Biochemist: The surface to cover is a strand and a neighbouring helix on a bacterial Pleckstrin homology domain-containing protein from Flavobacterium. The binder is a nanobody, numbered sequentially rather than by an antibody scheme.

The target sequence is: MFAVFIAIVTMFYFSLQDNQIEINDNIVKIKGNYGINLKTSEIKSIELVNELPKISIKTNGFALQTIKKGKFKTKNGENVKLFINSIKQPIIYITTNNNEKIYYSSKEKSNEEIFDQLKNEMKK

The starting nanobody is: EVKLVESGGGLVQPGGSLRLSCAASGSNIRFKTMGWYRQTPGKQRDLVADITSGGGTKYGDSVKGRFTISRDNTKNTVYLQMNSLKPEDTAVYYCYGDTGNTRLYWGQGTQVTVSS

Folding the sequences together gives this model.
Amino acid sequence: MFAVFIAIVTMFYFSLQDNQIEINDNIVKIKGNYGINLKTSEIKSIELVNELPKISIKTNGFALQTIKKGKFKTKNGENVKLFINSIKQPIIYITTNNNEKIYYSSKEKSNEEIFDQLKNEMKK
Amino acid sequence: EVKLVESGGGLVQPGGSLRLSCAASGSNIRFKTMGWYRQTPGKQRDLVADITSGGGTKYGDSVKGRFTISRDNTKNTVYLQMNSLKPEDTAVYYCYGDTGNTRLYWGQGTQVTVSS
């Protein structure tokens, strides 16, 4: 009971932590639970957007209030990967050559500054 | 959905010419800057040329005087005229479009091979 409770609380705690993002050497790494690695050569577009698409279901992820991480399906039936750590705007929207759709928002860092770093890395 | 569609790549002999085209499709997006980068395997992308909607141009040092960039704002299309091609110009050429601060798009790339 006690050890299981601590394990559950610990896993919950880490799911609430901001996803750190590393942008260097032609790699974009989103760390943490459900994290991903992308080569900049795999990225088709990046955009700053002010809202998420409407989400219908969580297929494999974590969701609590405004925090959403992992794989979700939109109301229009599209698969998306979310790394939403706050309600802050703007949100970074990334599409890949394989038509993957990824939304990222940091709660602790400026999303505009992260976007500028990503844009600069894609132009290297 | 916005897509950048590249065309005009191919195989050419040294000293030859090619003209690349890149058209934006799928929306009425207006790009402030359109241009071209190129990449050889294992290397970073290099700026080839870009052009602003107002006609301002920038060229990479290795292509100045040989390549000419132009654009048609009404068709959302950018062109790269490549003259006096050298084996060193062999690369995948990527079109890009930048709206200034909120959106950046890349094409899928077109292969240019300069070989005898």
């Amino acid at each position: 009971m006690f050890a299981v409770f601590i394990a559950i609380v610990t896993m919950f705690y880490f799911s609430l932590q901001d996803n750190q993002i590393e942008i260097n050497d032609n790699i974009v790494k989103i760390k943490g639970n459900y994290g991903i690695n992308l080569k900049t050569s795999e990225i088709k577009s990046i955009e700053l957007v002010n809202e998420l698409p409407k989400i219908s279901i969580k297929t494999n992820g974590f969701a609590l209030q405004t925090i959403k991480k992992g794989k979700f399906k939109t109301k229009n039936g599209e698969n998306v990967k979310l790394f939403i750590n706050s309600i802050k705007q703007p949100i970074i929207y990334i599409t890949t050559n394989n038509n993957e759709k990824i939304y990222y928002s940091s709660k602790e860092k400026s999303n505009e500054e992260i976007f500028d770093q990503l844009k600069n890395e894609m132009k290297k | 959905e916005v897509k950048l569609v590249e065309s005009g790549g191919g195989l050419v002999q040294p000293g030859g010419s090619l003209r690349l085209s890149c058209a934006a499709s799928g929306s009425n997006i207006r790009f402030k800057t359109m241009g071209w980068y190129r990449q050889t395997p294992g290397k970073q992308r290099d700026l080839v040329a870009d052009i602003t909607s107002g006609g301002g141009t920038k060229y990479g040092d290795s292509v100045k005087g040989r390549f000419t960039i132009s654009r048609d704002n009404t068709k959302n299309t950018v062109y790269l005229q490549m003259n006096s091609l050298k084996p060193e110009d062999t690369a995948v050429y990527y079109c890009y479009g930048d709206t200034g601060n909120t959106r950046l798009y890349w094409g899928q790339g077109t292969q240019v091979t300069v070989s005898s």

How do they meet?

Structural biologist: All the structures and binding effects here are inferred by computation, not observed. The nanobody's CDR3 loop and the framework just after it run along the strand, with Thr102, Leu104 and Trp106 making backbone hydrogen bonds to target Leu48, Ile46 and Lys44, respectively. Binder Asp98 forms salt bridges with Lys119 and Lys123 on the target helix.

Biochemist: Does lysine in place of binder Arg103 improve complementarity?

Structural biologist: Yes, predicted binding improves greatly, making this variant the incumbent, the best design so far and the basis for further substitutions. Arginine forms a salt bridge with target Glu47, whereas lysine only rests against it. Binder Tyr96 and Asp98 gain packing against target Lys123 and Lys119, respectively, so the loop may settle better without the bulky guanidinium group.

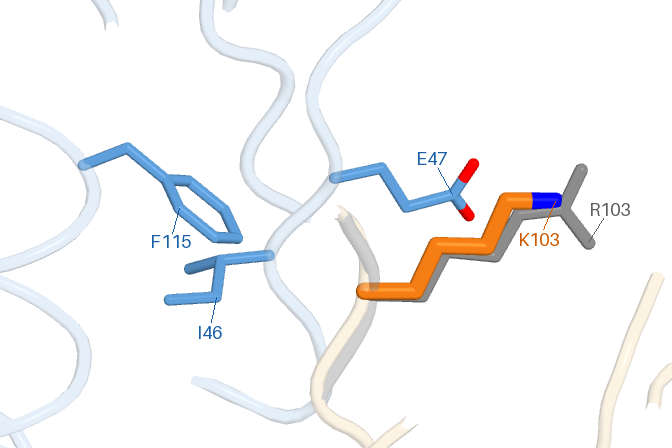
Lysine (new, orange) in place of Arg103 (old, gray), with target Ile46, Glu47 and Phe115 (blue). These views use one predicted model apiece and draw its polar contacts as dashes; only those that persist from model to model count as bonds in the text.

Biochemist: Do arginine in place of Lys103 and glutamate in place of Leu104 give the target a stronger partner?

Structural biologist: No, a far weaker one is predicted, with no reliable placement on the target. Leu104 lies against target Ile46, Met122, Lys119 and Lys123. Burying a charge in that largely hydrocarbon patch is probably costly, though restoring arginine may also contribute.

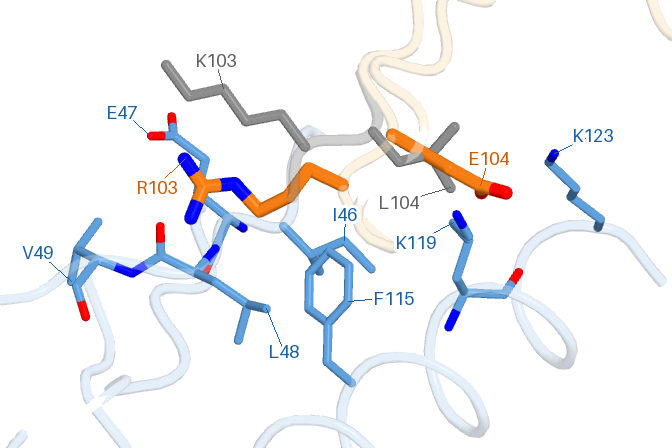
Arg103 and Glu104 overlaid on the earlier pose, near target Ile46, Glu47, Lys119 and Lys123.

Biochemist: With lysine in place of Asn101 and glycine in place of Lys103, is affinity lost or gained?

Structural biologist: Predicted affinity is gained, and this becomes the incumbent. Position 101 only grazes the target either way. Glycine gives up packing against target Glu47, as binder Thr102 does against target Leu48, so the contacts don't explain the gain.

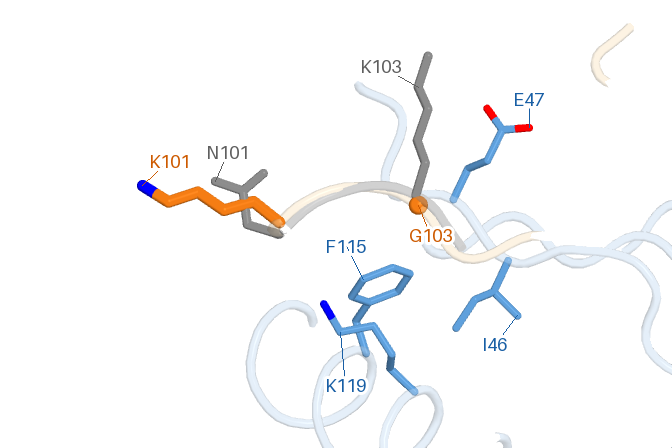
Lys101 and Gly103 substitutions, with target Ile46, Glu47, Phe115 and Lys119.

Biochemist: Does methionine in place of Tyr105 improve the fit?

Structural biologist: No, modelled binding worsens. Tyrosine covers target Ser45 and Glu47 and hydrogen bonds to the latter, while methionine keeps only Ser45. Binder Glu1 also loses its salt bridge to target Lys44. A flat ring seems to cover this strand better.

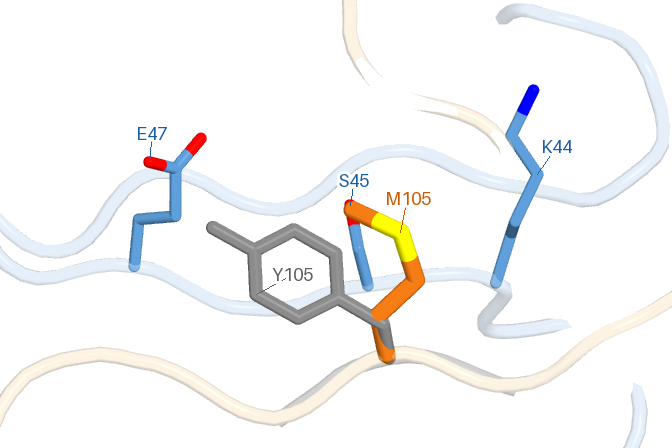
Methionine in place of Tyr105, with target Lys44, Ser45 and Glu47.

Biochemist: Do aspartate in place of Tyr96 and threonine in place of Asp98 make a stronger partner?

Structural biologist: No, a much weaker one, by prediction. Asp96 trades tyrosine's packing for a salt bridge with target Lys123, but Thr98 loses the bridges to both helix lysines. The relocated charge apparently cannot compensate.

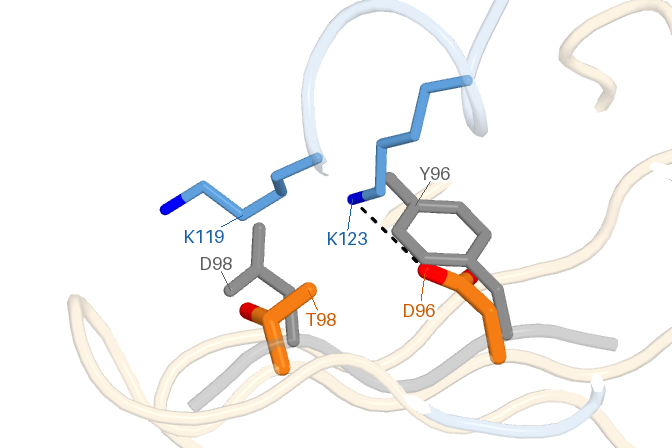
Asp96 and Thr98 substitutions, with target Lys119 and Lys123.

Biochemist: Does the variant with isoleucine in place of Leu104 and phenylalanine in place of Tyr105 lose or gain affinity?

Structural biologist: Neither, as computed, so the incumbent stays. Isoleucine keeps the backbone bond but misses target Met122, and phenylalanine keeps the ring packing without the hydrogen bond. New packing between binder Trp106 and target Lys44 may offset any loss.

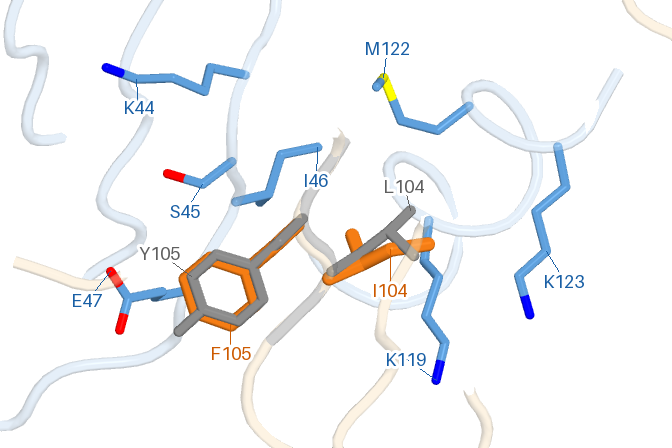
Ile104 and Phe105 substitutions, with target Lys44, Ile46, Glu47 and Met122.

Biochemist: Does glutamine in place of Gly100 improve complementarity?

Structural biologist: No, predicted binding is essentially unchanged. The hydrogen bond to target Lys119 comes from the backbone, which glutamine supplies too, and its side chain adds no steady contact.

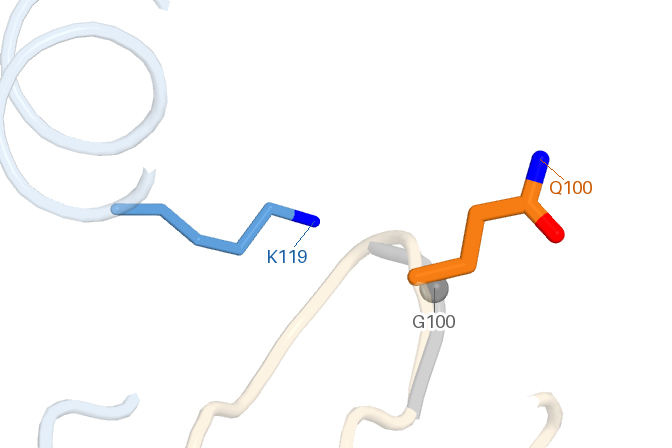
Glutamine in place of Gly100, with target Lys119.

Biochemist: Would valine in place of Ile29, with arginine in place of Gly103, give a stronger partner?

Structural biologist: No, a far weaker one is expected. Position 29, in CDR1, makes no lasting target contact either way. Arginine regains the salt bridge to target Glu47, and binder Thr102 again packs against target Leu48. Those added contacts don't explain the decline, but it fits arginine's earlier showing, although valine's share is unknown.

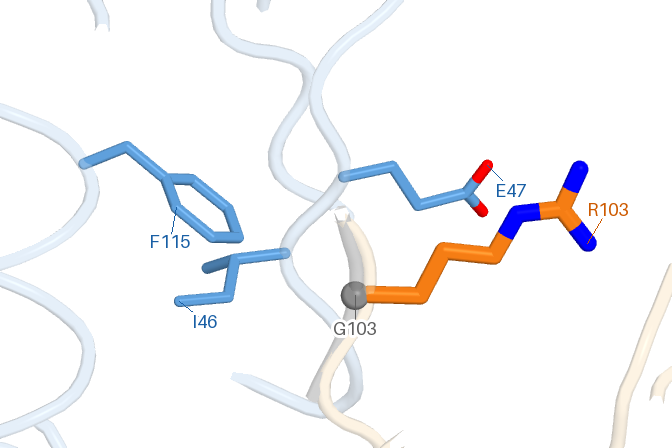
Arginine in place of Gly103, with target Ile46, Glu47 and Phe115.

Biochemist: Does arginine in place of Gly100 lose or gain affinity?

Structural biologist: It loses predicted affinity, although the backbone bond to target Lys119 survives. Since glutamine is tolerated, I suspect the positive charge beside that lysine.

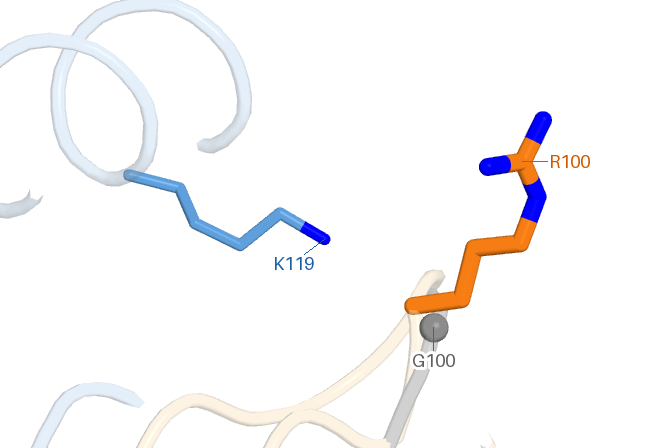
Arginine in place of Gly100, with target Lys119.

Biochemist: Do serine in place of Thr102 and asparagine in place of Gly103 improve the interface?

Structural biologist: No, modelled binding worsens sharply, and the binder's position becomes uncertain. In the incumbent, Thr102 pairs with the backbone of target Leu48 while Gly103 skims the surface. Either substitution might disturb that pairing.

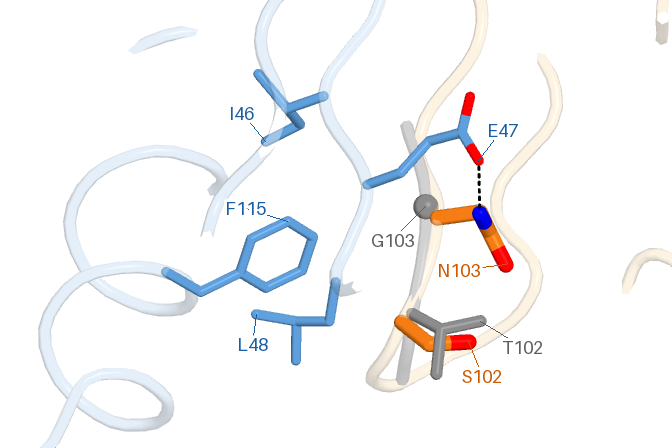
Ser102 and Asn103 substitutions, with target Ile46, Glu47, Leu48 and Phe115.

Biochemist: Is the partner stronger with phenylalanine in place of Gly100 and serine in place of Gly103?

Structural biologist: No, it is predicted to be much weaker. Serine gains packing against target Glu47, but target Lys119 loses both its hydrogen bond to position 100 and its packing with binder Asp98. That suggests a shifted loop, though I can't assign it to one substitution.

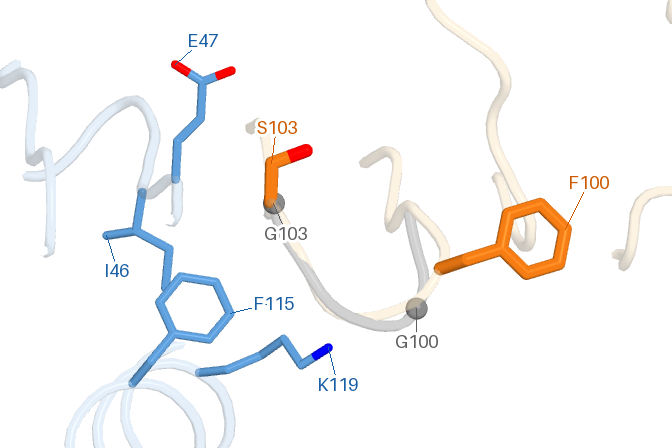
Phe100 and Ser103 substitutions, with target Ile46, Glu47, Phe115 and Lys119.

Biochemist: With phenylalanine in place of Leu104, does affinity fall or rise?

Structural biologist: Computed affinity rises, and this variant becomes the incumbent. Like leucine, phenylalanine bonds to the backbone of target Ile46 and nestles against Ile46, Lys119, Met122 and Lys123. The partners are unchanged, but the larger ring plausibly fills the space among them better. Lysines have long hydrocarbon stems, so they can help line a hydrophobic patch.

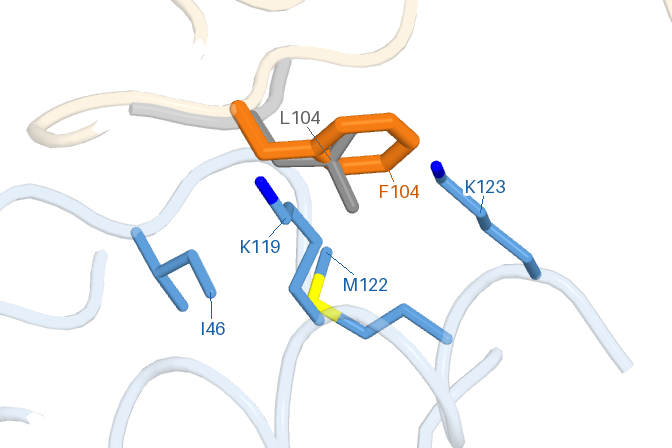
Phenylalanine in place of Leu104, with target Ile46, Lys119, Met122 and Lys123.

Biochemist: Does phenylalanine in place of Tyr105, on its own, improve complementarity?

Structural biologist: No, predicted binding is about the same, and tyrosine stays. The ring still covers target Ser45 and Glu47 without the hydrogen bond. Taken with the methionine variant, this suggests that the ring matters more than the hydroxyl.

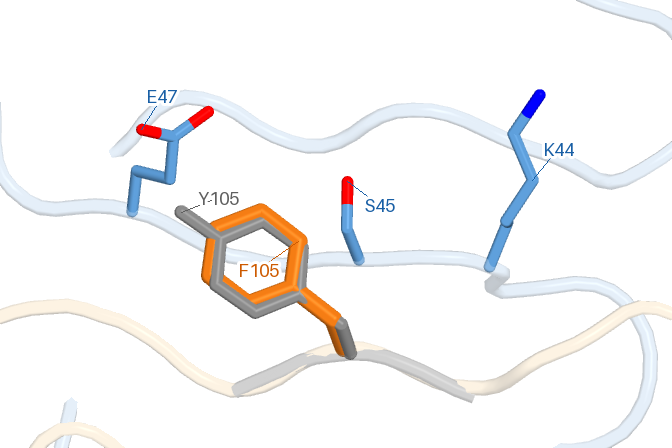
Phenylalanine in place of Tyr105, with target Lys44, Ser45 and Glu47.

Biochemist: Does isoleucine in place of Phe104 make a stronger partner?

Structural biologist: No, a weaker one in the model. Contact with target Met122 disappears, as does packing between binder Gln44 and target Lys124, although binder Tyr37 gains a hydrogen bond to the backbone of target Lys123. The smaller, branched side chain probably underfills the patch.

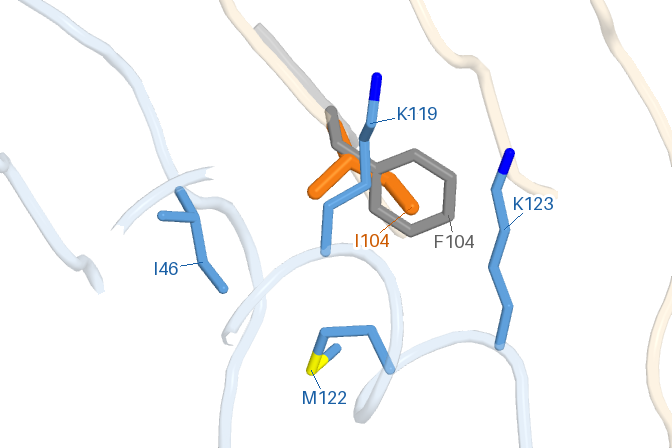
Isoleucine in place of Phe104, with target Ile46, Lys119, Met122 and Lys123.

Biochemist: Do asparagine in place of Asp98 and aspartate in place of Lys101 lose or gain affinity?

Structural biologist: They lose a great deal of predicted affinity. Asparagine is similar in shape to aspartate but neutral, and the salt bridges to target Lys119 and Lys123 vanish. Position 101 remains peripheral, so the charge lost at 98 is the likelier cause, though it isn't isolated.

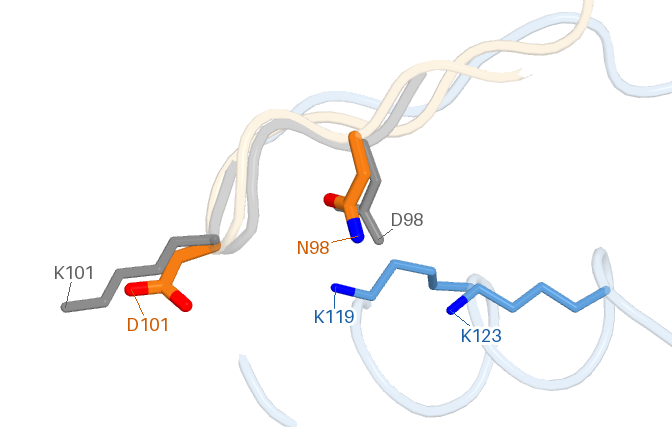
Asn98 and Asp101 substitutions, with target Lys119 and Lys123.

Biochemist: Do phenylalanine in place of Lys101 and alanine in place of Gly103 improve the fit?

Structural biologist: No, computed binding hardly changes. Phenylalanine, like lysine, only brushes target Leu48 and Phe115. Alanine adds packing against target Glu47, so there seems to be room for a methyl group.

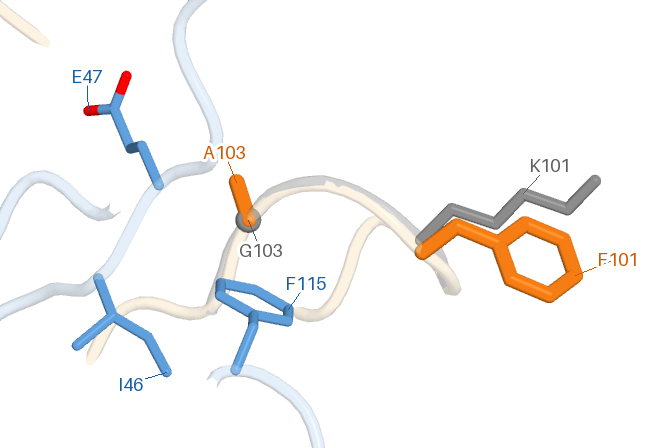
Phe101 and Ala103 substitutions, with target Ile46, Glu47 and Phe115.

Biochemist: Do glycine in place of Asp98 and methionine in place of Phe104 give a stronger partner?

Structural biologist: No, the prediction is for a far weaker one. Methionine keeps the same target neighbours as phenylalanine, whereas glycine loses hold of both helix lysines. That again points to Asp98, though losing the ring may add to the cost.

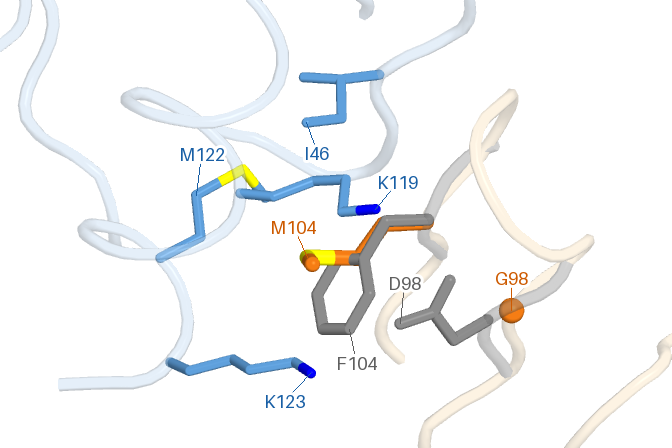
Gly98 and Met104 substitutions, with target Ile46, Lys119, Met122 and Lys123.

Biochemist: With tyrosine in place of Gly100 and leucine in place of Lys101, is affinity lost or gained?

Structural biologist: Modelled affinity is lost. The backbone bond to target Lys119 persists and position 101 stays marginal, so the contacts offer no explanation.

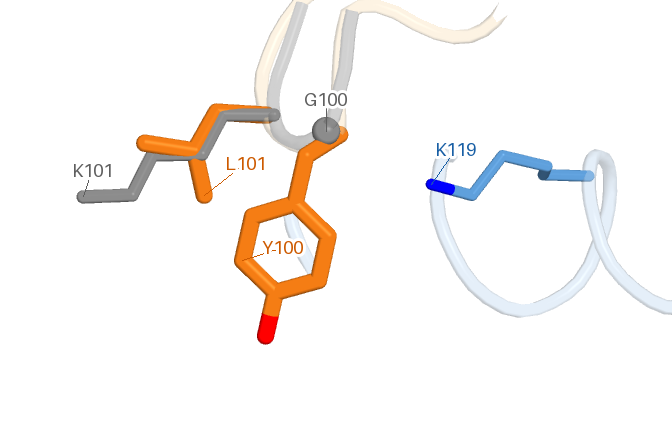
Tyr100 and Leu101 substitutions, with target Lys119.

Biochemist: Does glutamate in place of Gly100 improve complementarity?

Structural biologist: No, expected binding is about the same. Glutamate keeps the backbone bond to target Lys119 but forms no salt bridge. Placing an opposite charge nearby doesn't guarantee a pairing.

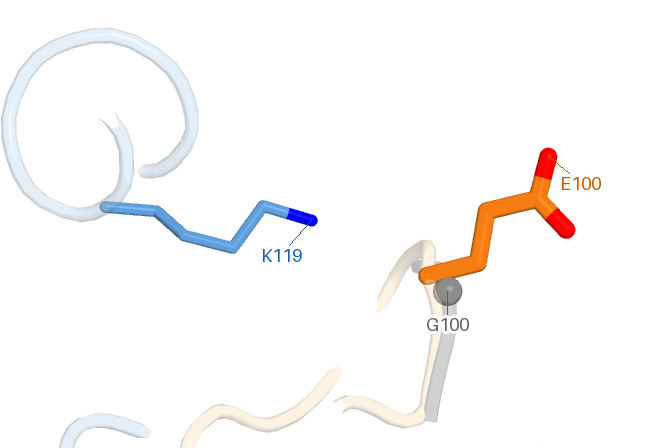
Glutamate in place of Gly100, with target Lys119.

Biochemist: Which design comes out best overall?

Structural biologist: The incumbent with lysine in place of Asn101, glycine in place of Arg103 and phenylalanine in place of Leu104. It is predicted to bind far better than the starting nanobody, with a confidently modelled interface.

Its sequence is: EVKLVESGGGLVQPGGSLRLSCAASGSNIRFKTMGWYRQTPGKQRDLVADITSGGGTKYGDSVKGRFTISRDNTKNTVYLQMNSLKPEDTAVYYCYGDTGKTGFYWGQGTQVTVSS

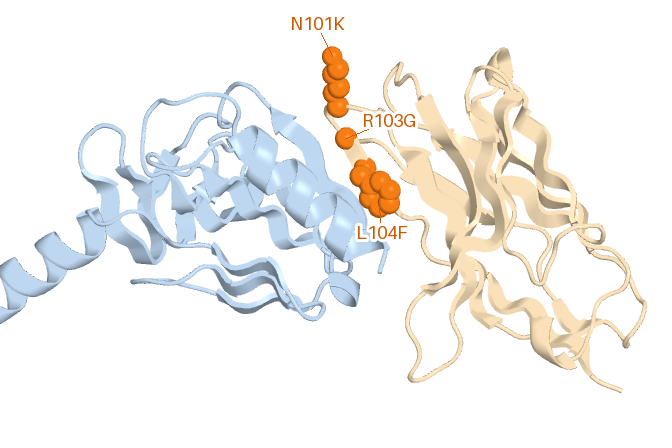
The final complex, with the target pale blue, the binder pale orange and side chains that differ from the start as orange spheres.

Biochemist: So what does this target want from a binder?

Structural biologist: The predictions favor backbone pairing with the target strand through binder positions 102, 104 and 106. They favor a large hydrophobic side chain at 104, with phenylalanine the best of those tried, and an aromatic ring at 105, with or without a hydroxyl. They also favor aspartate at 98, bridging target Lys119 and Lys123. Every variant lacking it fares far worse, although each carries a second substitution.

At 103, glycine or alanine appears suitable, while arginine is disfavored despite its salt bridge; serine and asparagine fare badly too, but are seen only in paired substitutions. Position 101 makes little contact, and 100 bonds through its backbone, accepting glycine, glutamine or glutamate. The predictions argue against arginine at 100 and, less certainly, against aromatic rings there or a charge at 104.